Nanobody mutations against a PqqD family protein

The surface this nanobody covers is built mostly from beta strands, with hydrophobic side chains flanked by arginines. It belongs to a PqqD family protein from Siccirubricoccus.

Target sequence: MSCPTGHYSQMPGLRLRPVRELGVCVVFAPAEARLFRLNAQSWLALELCRGGTTAAALRKAWREVVTSDDAEERLRVALDLLLANRLLHHEPAPAEAPMTAAS

Starting nanobody: QVQLQESGGGLVQAGGSLRVSCAASGRTLSDYNMAWFRQAPGKEREFLAAMVLPALTEYGDSVRGRFTISRDYAKNSVDLQLDGLRPEDTAVYYCAAQDKDSLRIGARDMDYWGQGTQVTVSS

Folding the sequences together gives this model.
């Protein structure tokens, strides 16, 4: 399954503390008052969203690094984890509104 | 199966210092992320400091620069040095532990808790 369209960005105020020799990143999220221990794939997904990105640009950048056949599923899993833990914000693409002119 | 016990709390005047200690038994601390929290009456538990294996420390914004977390492997303990204490630091101080590979390290994510030690700071 591909990731939802729209725009992804890191939540503000995150402090990323890489531990490169272990392939993990410890992230402090002040708004959540929590630390998060991210594996390499979730860390990559979070880094690719630095400064904000579109879903299309994110998928392209991801595929340049993650070349396995399940790359799209791995990205979806990483994004779901980051969104559920409020490390990312997702602004959905504008949908065609089914609204009537009377609105 | 780790059991935690805090000690070192007490009454201190503003500007003073205390060292609270969290002794672990049942298991060595080498397998756990450790954190300190505090809770004042009527407030939610507040994150103070964490030691995330293998060697990363992090602090809550309200205590950064005043509190220092450290580990004593010989005593199997994690200590929190409390400097520059203020009356608003008055609280029960709790240590807590979780598996070192846990995704989240916060008050709702810890597996094991000590009983707490009271710190009271007078003006």
């Amino acid at each position: 399954m591909s990731c939802p369209t729209g725009h992804y960005s890191q939540m503000p105020g995150l402090r990323l503390r890489p531990v490169r020799e272990l392939g993990v990143c410890v992230v402090f999220a002040p708004a959540e008052a929590r630390l998060f221990r991210l594996n390499a794939q979730s860390w990559l997904a979070l880094e690719l969203c630095r400064g904000g990105t579109t879903a299309a640009a994110l998928r392209k950048a991801w595929r340049e690094v993650v070349t396995s056949d399940d790359a799209e599923e791995r990205l979806r899993v990483a994004l779901d984890l980051l969104l559920a833990n409020r490390l990312l914000h997702h602004e959905p693409a504008p949908a065609e509104a089914p609204m009537t002119a009377a609105s | 199966q780790v059991q935690l016990q805090e000690s070192g709390g007490g009454l201190v005047q503003a500007g003073g210092s205390l060292r609270v200690s969290c002794a672990a038994s049942g298991r060595t601390l080498s397998d756990y992320n450790m954190a300190w929290f505090r809770q004042a009456p009527g407030k939610e538990r507040e994150f103070l400091a964490a030691m995330v294996l293998p060697a990363l420390t992090e602090y809550g914004d309200s205590v950064r620069g005043r509190f220092t977390i450290s580990r004593d492997y010989a005593k199997n303990s994690v200590d929190l040095q409390l400097d520059g204490l203020r009356p608003e630091d008055t609280a029960v101080y709790y240590c807590a532990a979780q598996d070192k590979d846990s995704l989240r390290i916060g008050a709702r994510d810890m597996d094991y808790w000590g009983q707490g030690t009271q710190v009271t700071v007078s003006s």

Numbering runs sequentially along each chain rather than by an antibody scheme, and residues are the binder's unless assigned to the target. In CDR2, E58 forms salt bridges with target R15 and R17. In CDR3, L103 and I105 make backbone hydrogen bonds with target R37 and L35, while D101 and D109 pair with the charges of target R37 and R34.

Every structure and effect on binding here comes from computation, not experiment. Each variant is made from the incumbent, the best design so far, and its mutations are kept only if it takes that place.

Is the L56F/K100G/I105K variant a better binder than the starting design? No, it is predicted to be far poorer. Originally, L56 rests against target R17 and V26, K100 grazes target R37, and I105 lies against target L35. The variant has no reliable pose. A charge at the hydrophobic contact of position 105 is a plausible cause, but the three mutations cannot be separated.

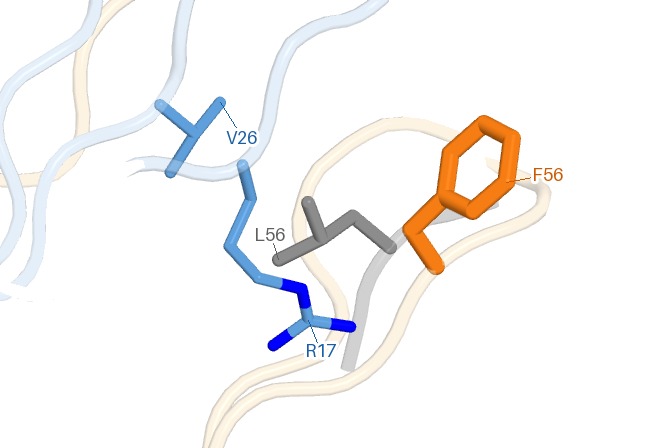
L56F is overlaid on the earlier pose, with the old side chain gray, the new one orange, and target R17 and V26 blue. The close-ups each come from a single predicted structure, whose polar contacts are dashed; only those that persist from model to model count as bonds in the text.

True or false: E58Q/R104Q would cost the binder some of its binding. True, the predicted loss is large. Besides its two salt bridges, E58 contacts target F28 and L35, while R104 lies against target F36 and hydrogen-bonds to target N85. The variant cannot be placed with confidence. Glutamine can form hydrogen bonds but not salt bridges, so neutralizing E58 may contribute.

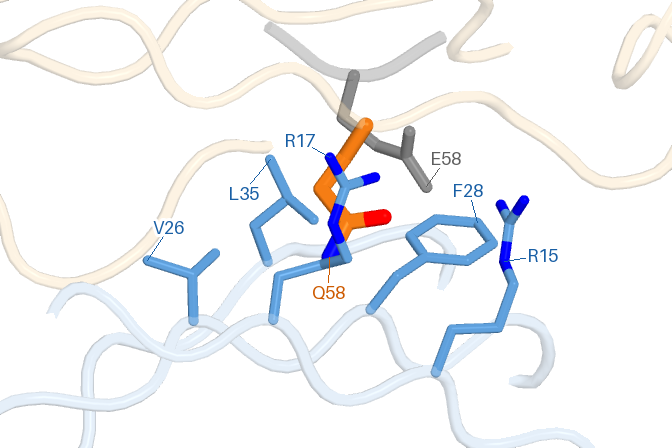
E58Q is shown with target R15, R17, F28 and L35.

Would swapping the incumbent for V52D/L103V improve binding? No, it is a large computed setback. V52 sits at the edge of target V26 and L35, and L103 bonds to the backbone of target R37. No dependable pose emerges afterward. Aspartate may be poorly suited to those nonpolar neighbours, and valine shortens the reach of position 103.

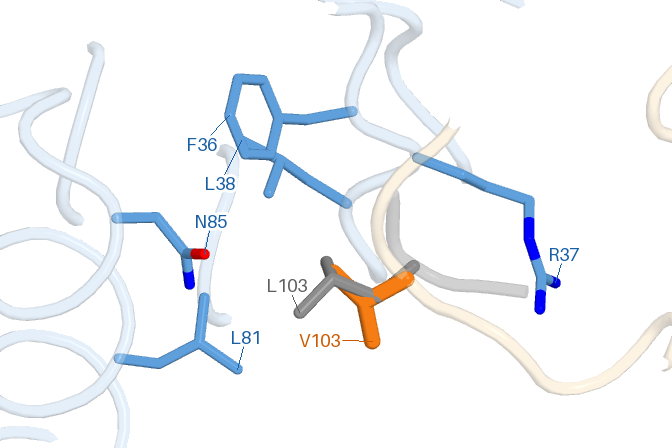
L103V is shown with target F36, R37, L38, L81 and N85.

Would G106N/R108E bind better or worse than the incumbent? Far worse, by prediction. In CDR3, G106 lightly touches target A33 and R34, and R108 just reaches the same arginine. These slight contacts do not explain the loss, and the variant's placement is uncertain. The loop may need glycine's small size or backbone freedom.

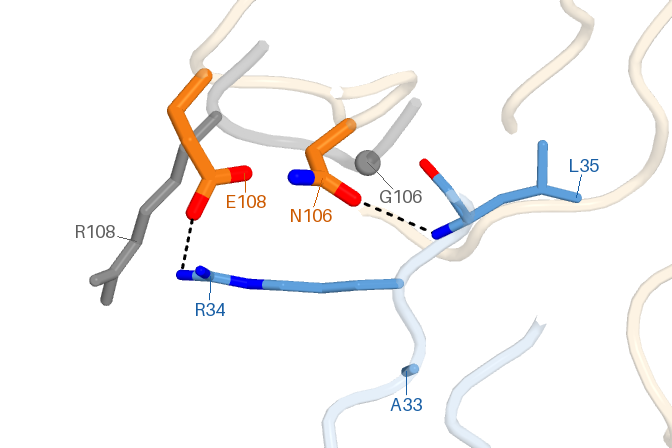
G106N and R108E appear beside target A33, R34 and L35.

Is the P54R version a better binder than the incumbent? Yes, it is predicted to be better, and it becomes the incumbent. P54 in CDR2 only brushes target L22, and the arginine makes no lasting target contact. Its neighbour L53, however, now settles against target V19. The benefit seems indirect, perhaps because removing proline lets the loop adjust.

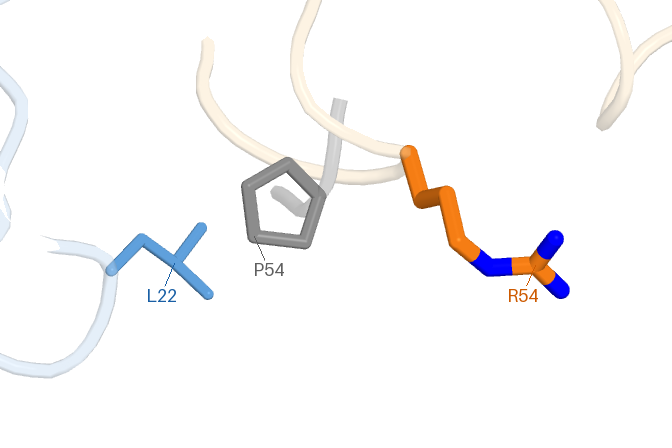
P54R is shown with target L22.

True or false: L56F alone would weaken binding. False; predicted binding is about the same, and the incumbent stays. L56 touches target V26 in this design, whereas phenylalanine also reaches target R17 and V19. Meanwhile, V52 loses its contact with target V26, so the larger ring may simply trade one contact for others.

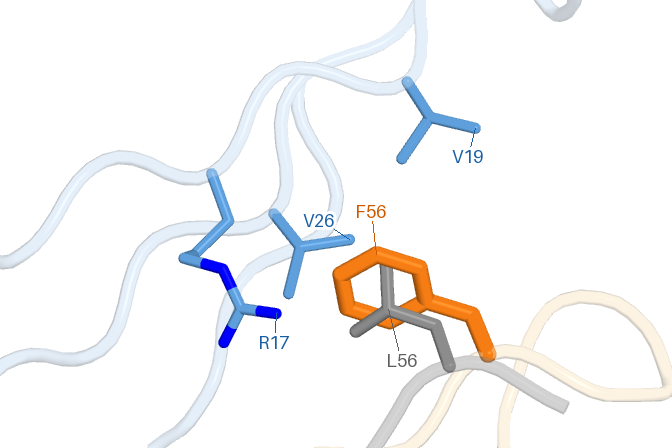
L56F is shown with target R17, V19 and V26.

Would moving to Q98N/K100G improve binding? No, it is a large modelled setback. Neither residue at position 98 engages the target, and glycine loses the faint contact of K100 with target R37, yet the pose shifts. V52 and L103 move onto target L35, with L103 gaining a backbone hydrogen bond there. F47, V52 and L53 lose their respective contacts with target L35, V26 and V19. Residues that hardly meet the target may still position those that do.

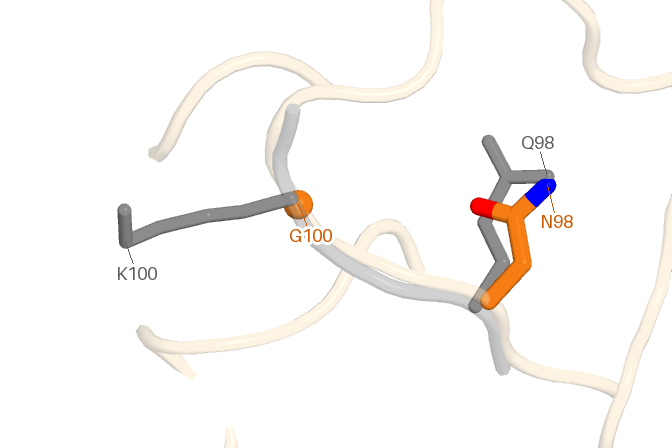
Q98N and K100G are shown with the old binder overlaid on the new pose.

Would E58R/Y59E/L103F bind better or worse than the incumbent? It is expected to bind far worse. In the incumbent, E58 pairs with target R15 and R17, while Y59 and L103 make backbone hydrogen bonds to target R15 and R37. The variant has no trustworthy pose. Placing arginine beside two target arginines probably causes repulsion, although that mutation is not tested alone.

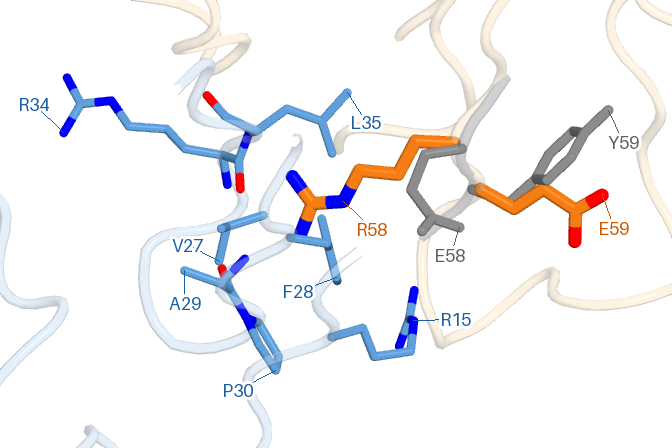
E58R and Y59E are overlaid on the earlier pose near target R15, F28, P30 and L35.

Is V52W/L56P/Y59R a better binder than the incumbent? No, it is computed to be much poorer. Beforehand, V52 and L56 both lean on target V26, and Y59 bonds to target R15; afterward, no convincing complex is found. Tryptophan could crowd the interface, proline could distort CDR2, and arginine could repel target R15.

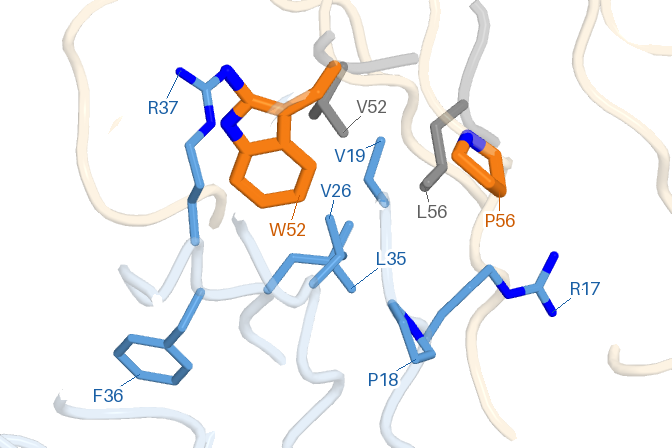
V52W and L56P appear with target R17, V19, V26 and L35.

True or false: S102I/L103F/I105V would cost some binding. True, much is predicted to be lost. Position 102 still only skims target R37. F103 keeps its backbone bond and adds contacts with target F36, R37, L38, L81 and N85. V105 also keeps its backbone bond but no longer packs against target L35, and V52 parts from target V26. These hydrophobic losses may outweigh whatever the ring adds.

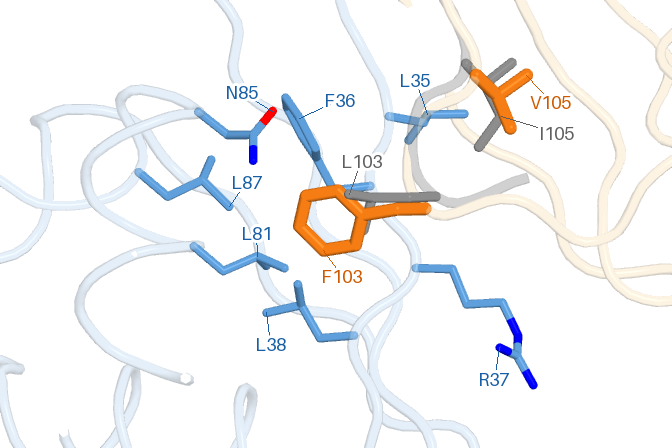
L103F and I105V are shown with target L35, F36, R37, L38, L81 and N85.

Would swapping the incumbent for T28S/D99P/K100G improve binding? Yes, it is a predicted improvement, and all three mutations are carried forward. Positions 28 in CDR1 and 99 in CDR3 make no stable target contact before or after, and position 100 still grazes target R37. The contacts leave the gain unexplained, though proline followed by glycine might favor a useful turn.

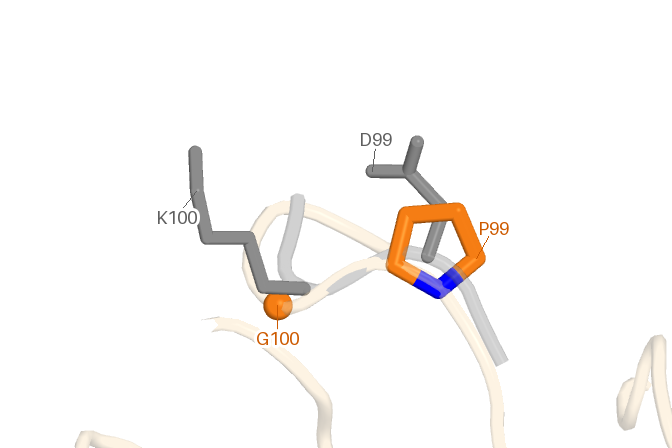
D99P and K100G are shown in close-up.

Would L56Y/L103F/I105P bind better or worse than the incumbent? Far worse, according to the prediction. In the incumbent, L56 contacts target R17 and V26, L103 touches target L81 and bonds to target R37, and I105 both packs and pairs backbones with target L35. The variant cannot be reliably positioned. Proline lacks a backbone amide hydrogen and may disrupt that pairing, making it the likeliest suspect.

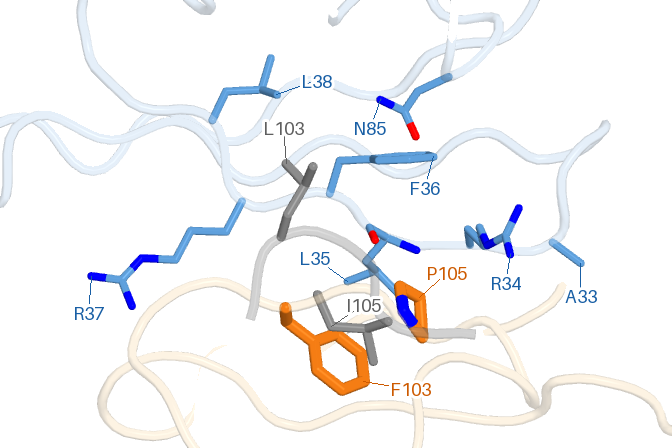
L103F and I105P are overlaid on the earlier pose beside target L35, F36, R37 and L38.

Is the Y59S/L103F version a better binder than the incumbent? Yes, it is modelled as the better binder and takes over. S59 preserves the backbone hydrogen bond to target R15, and framework D61 gains contact with target P30. F103 retains its backbone bond and, where leucine packed only against target L81, also covers target F36, R37, L38 and N85. Filling this patch plausibly helps, though Y59S may share the credit. The earlier variants containing L103F all altered E58 or I105 too, which may have masked a benefit.

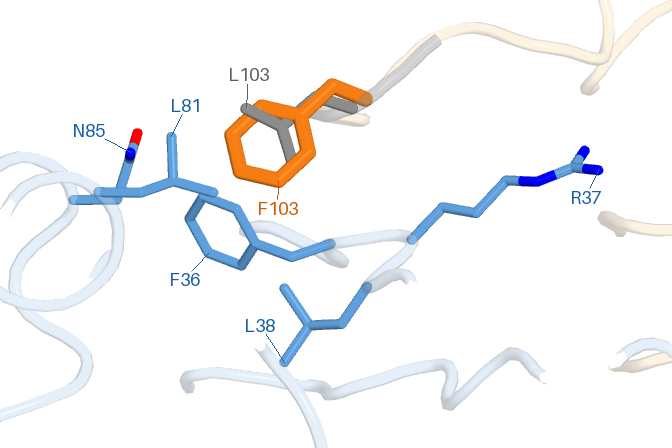
L103F is shown with target F36, R37, L38, L81 and N85.

True or false: G106L/D109N would weaken binding. True, predicted binding falls sharply. G106 lies close to target A33 and R34, and D109 forms a salt bridge with that arginine. The variant yields no credible pose. Asparagine removes the bridging charge, while leucine adds bulk in place of glycine, and either could be responsible.

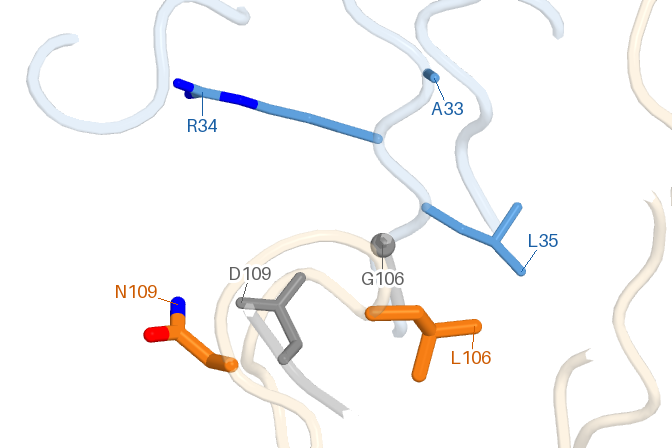
G106L and D109N appear beside target A33, R34 and L35.

Would adopting I105Y improve binding? No, it is a large predicted setback. Tyrosine keeps both the backbone bond and the packing with target L35, and extends to target F36 and R37. The contacts alone do not explain the loss. This single mutation suggests that the site suits isoleucine's shape better than a large ring with a polar tip.

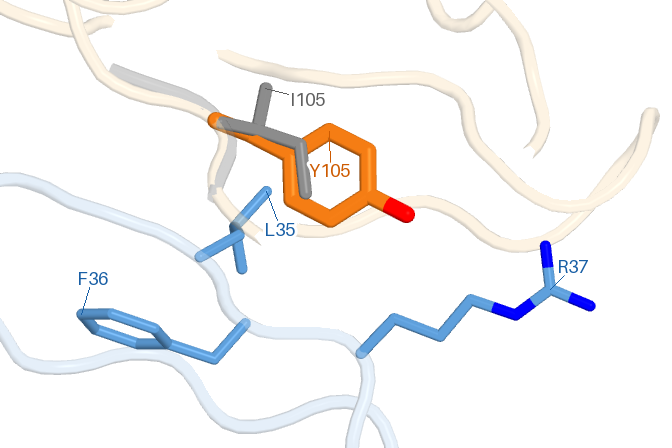
I105Y is shown with target L35, F36 and R37.

Would G100Q bind better or worse than the incumbent? Neither; computed binding is about the same, and glycine stays. G100 makes a backbone hydrogen bond to target R37 in this design, whereas glutamine only brushes that residue. The bond may add little, or its loss may be offset.

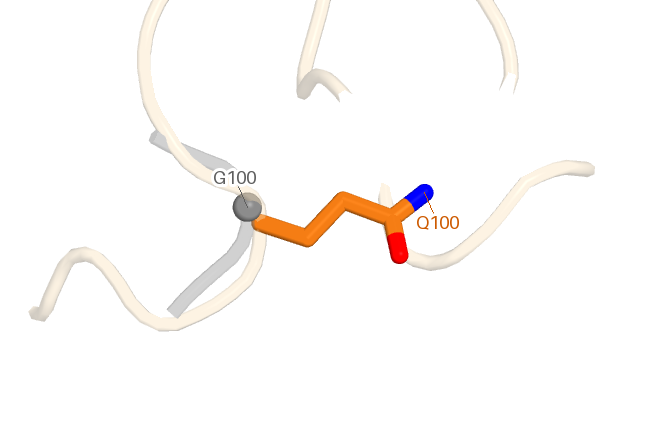
G100Q is shown in close-up.

The best design overall carries T28S/P54R/Y59S/D99P/K100G/L103F. It is predicted to bind far better than the start, and its interface is modelled with confidence.

Final nanobody: QVQLQESGGGLVQAGGSLRVSCAASGRSLSDYNMAWFRQAPGKEREFLAAMVLRALTESGDSVRGRFTISRDYAKNSVDLQLDGLRPEDTAVYYCAAQPGDSFRIGARDMDYWGQGTQVTVSS

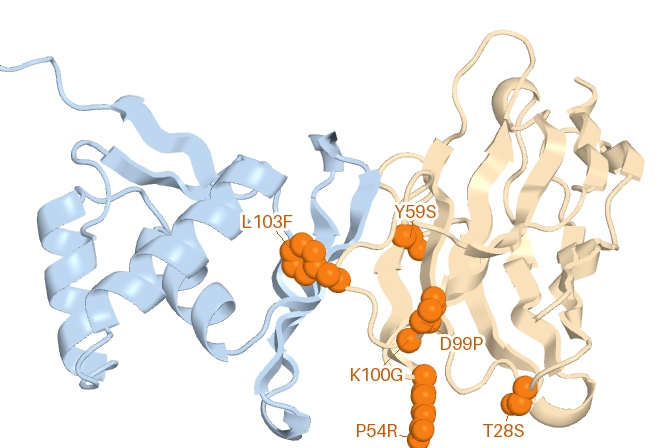
The final complex shows the target in pale blue and the binder in pale orange, with side chains that differ from the start as orange spheres.

The predictions favor a binder that meets this target's arginines with acidic side chains: E58 for target R15 and R17, D61 for target R15, and D109 for target R34. They also favor nonpolar cover, with F47 on target F28 and L35, and V52, L53 and L56 around target V26. Position 56 accepts phenylalanine without gain. In CDR3, the preferred design pairs its backbone with target L35 and R37, using isoleucine at 105 and phenylalanine at 103, while R104 lies against target F36.

The predictions disfavor tyrosine at 105 most directly. Less certainly, because the mutations come in groups, they argue against other replacements of I105, removing the charge of E58 or D109, placing charge or bulk at 52, and replacing G106. Extra contacts do not guarantee better predicted binding, and loop residues with little target contact can move it in either direction.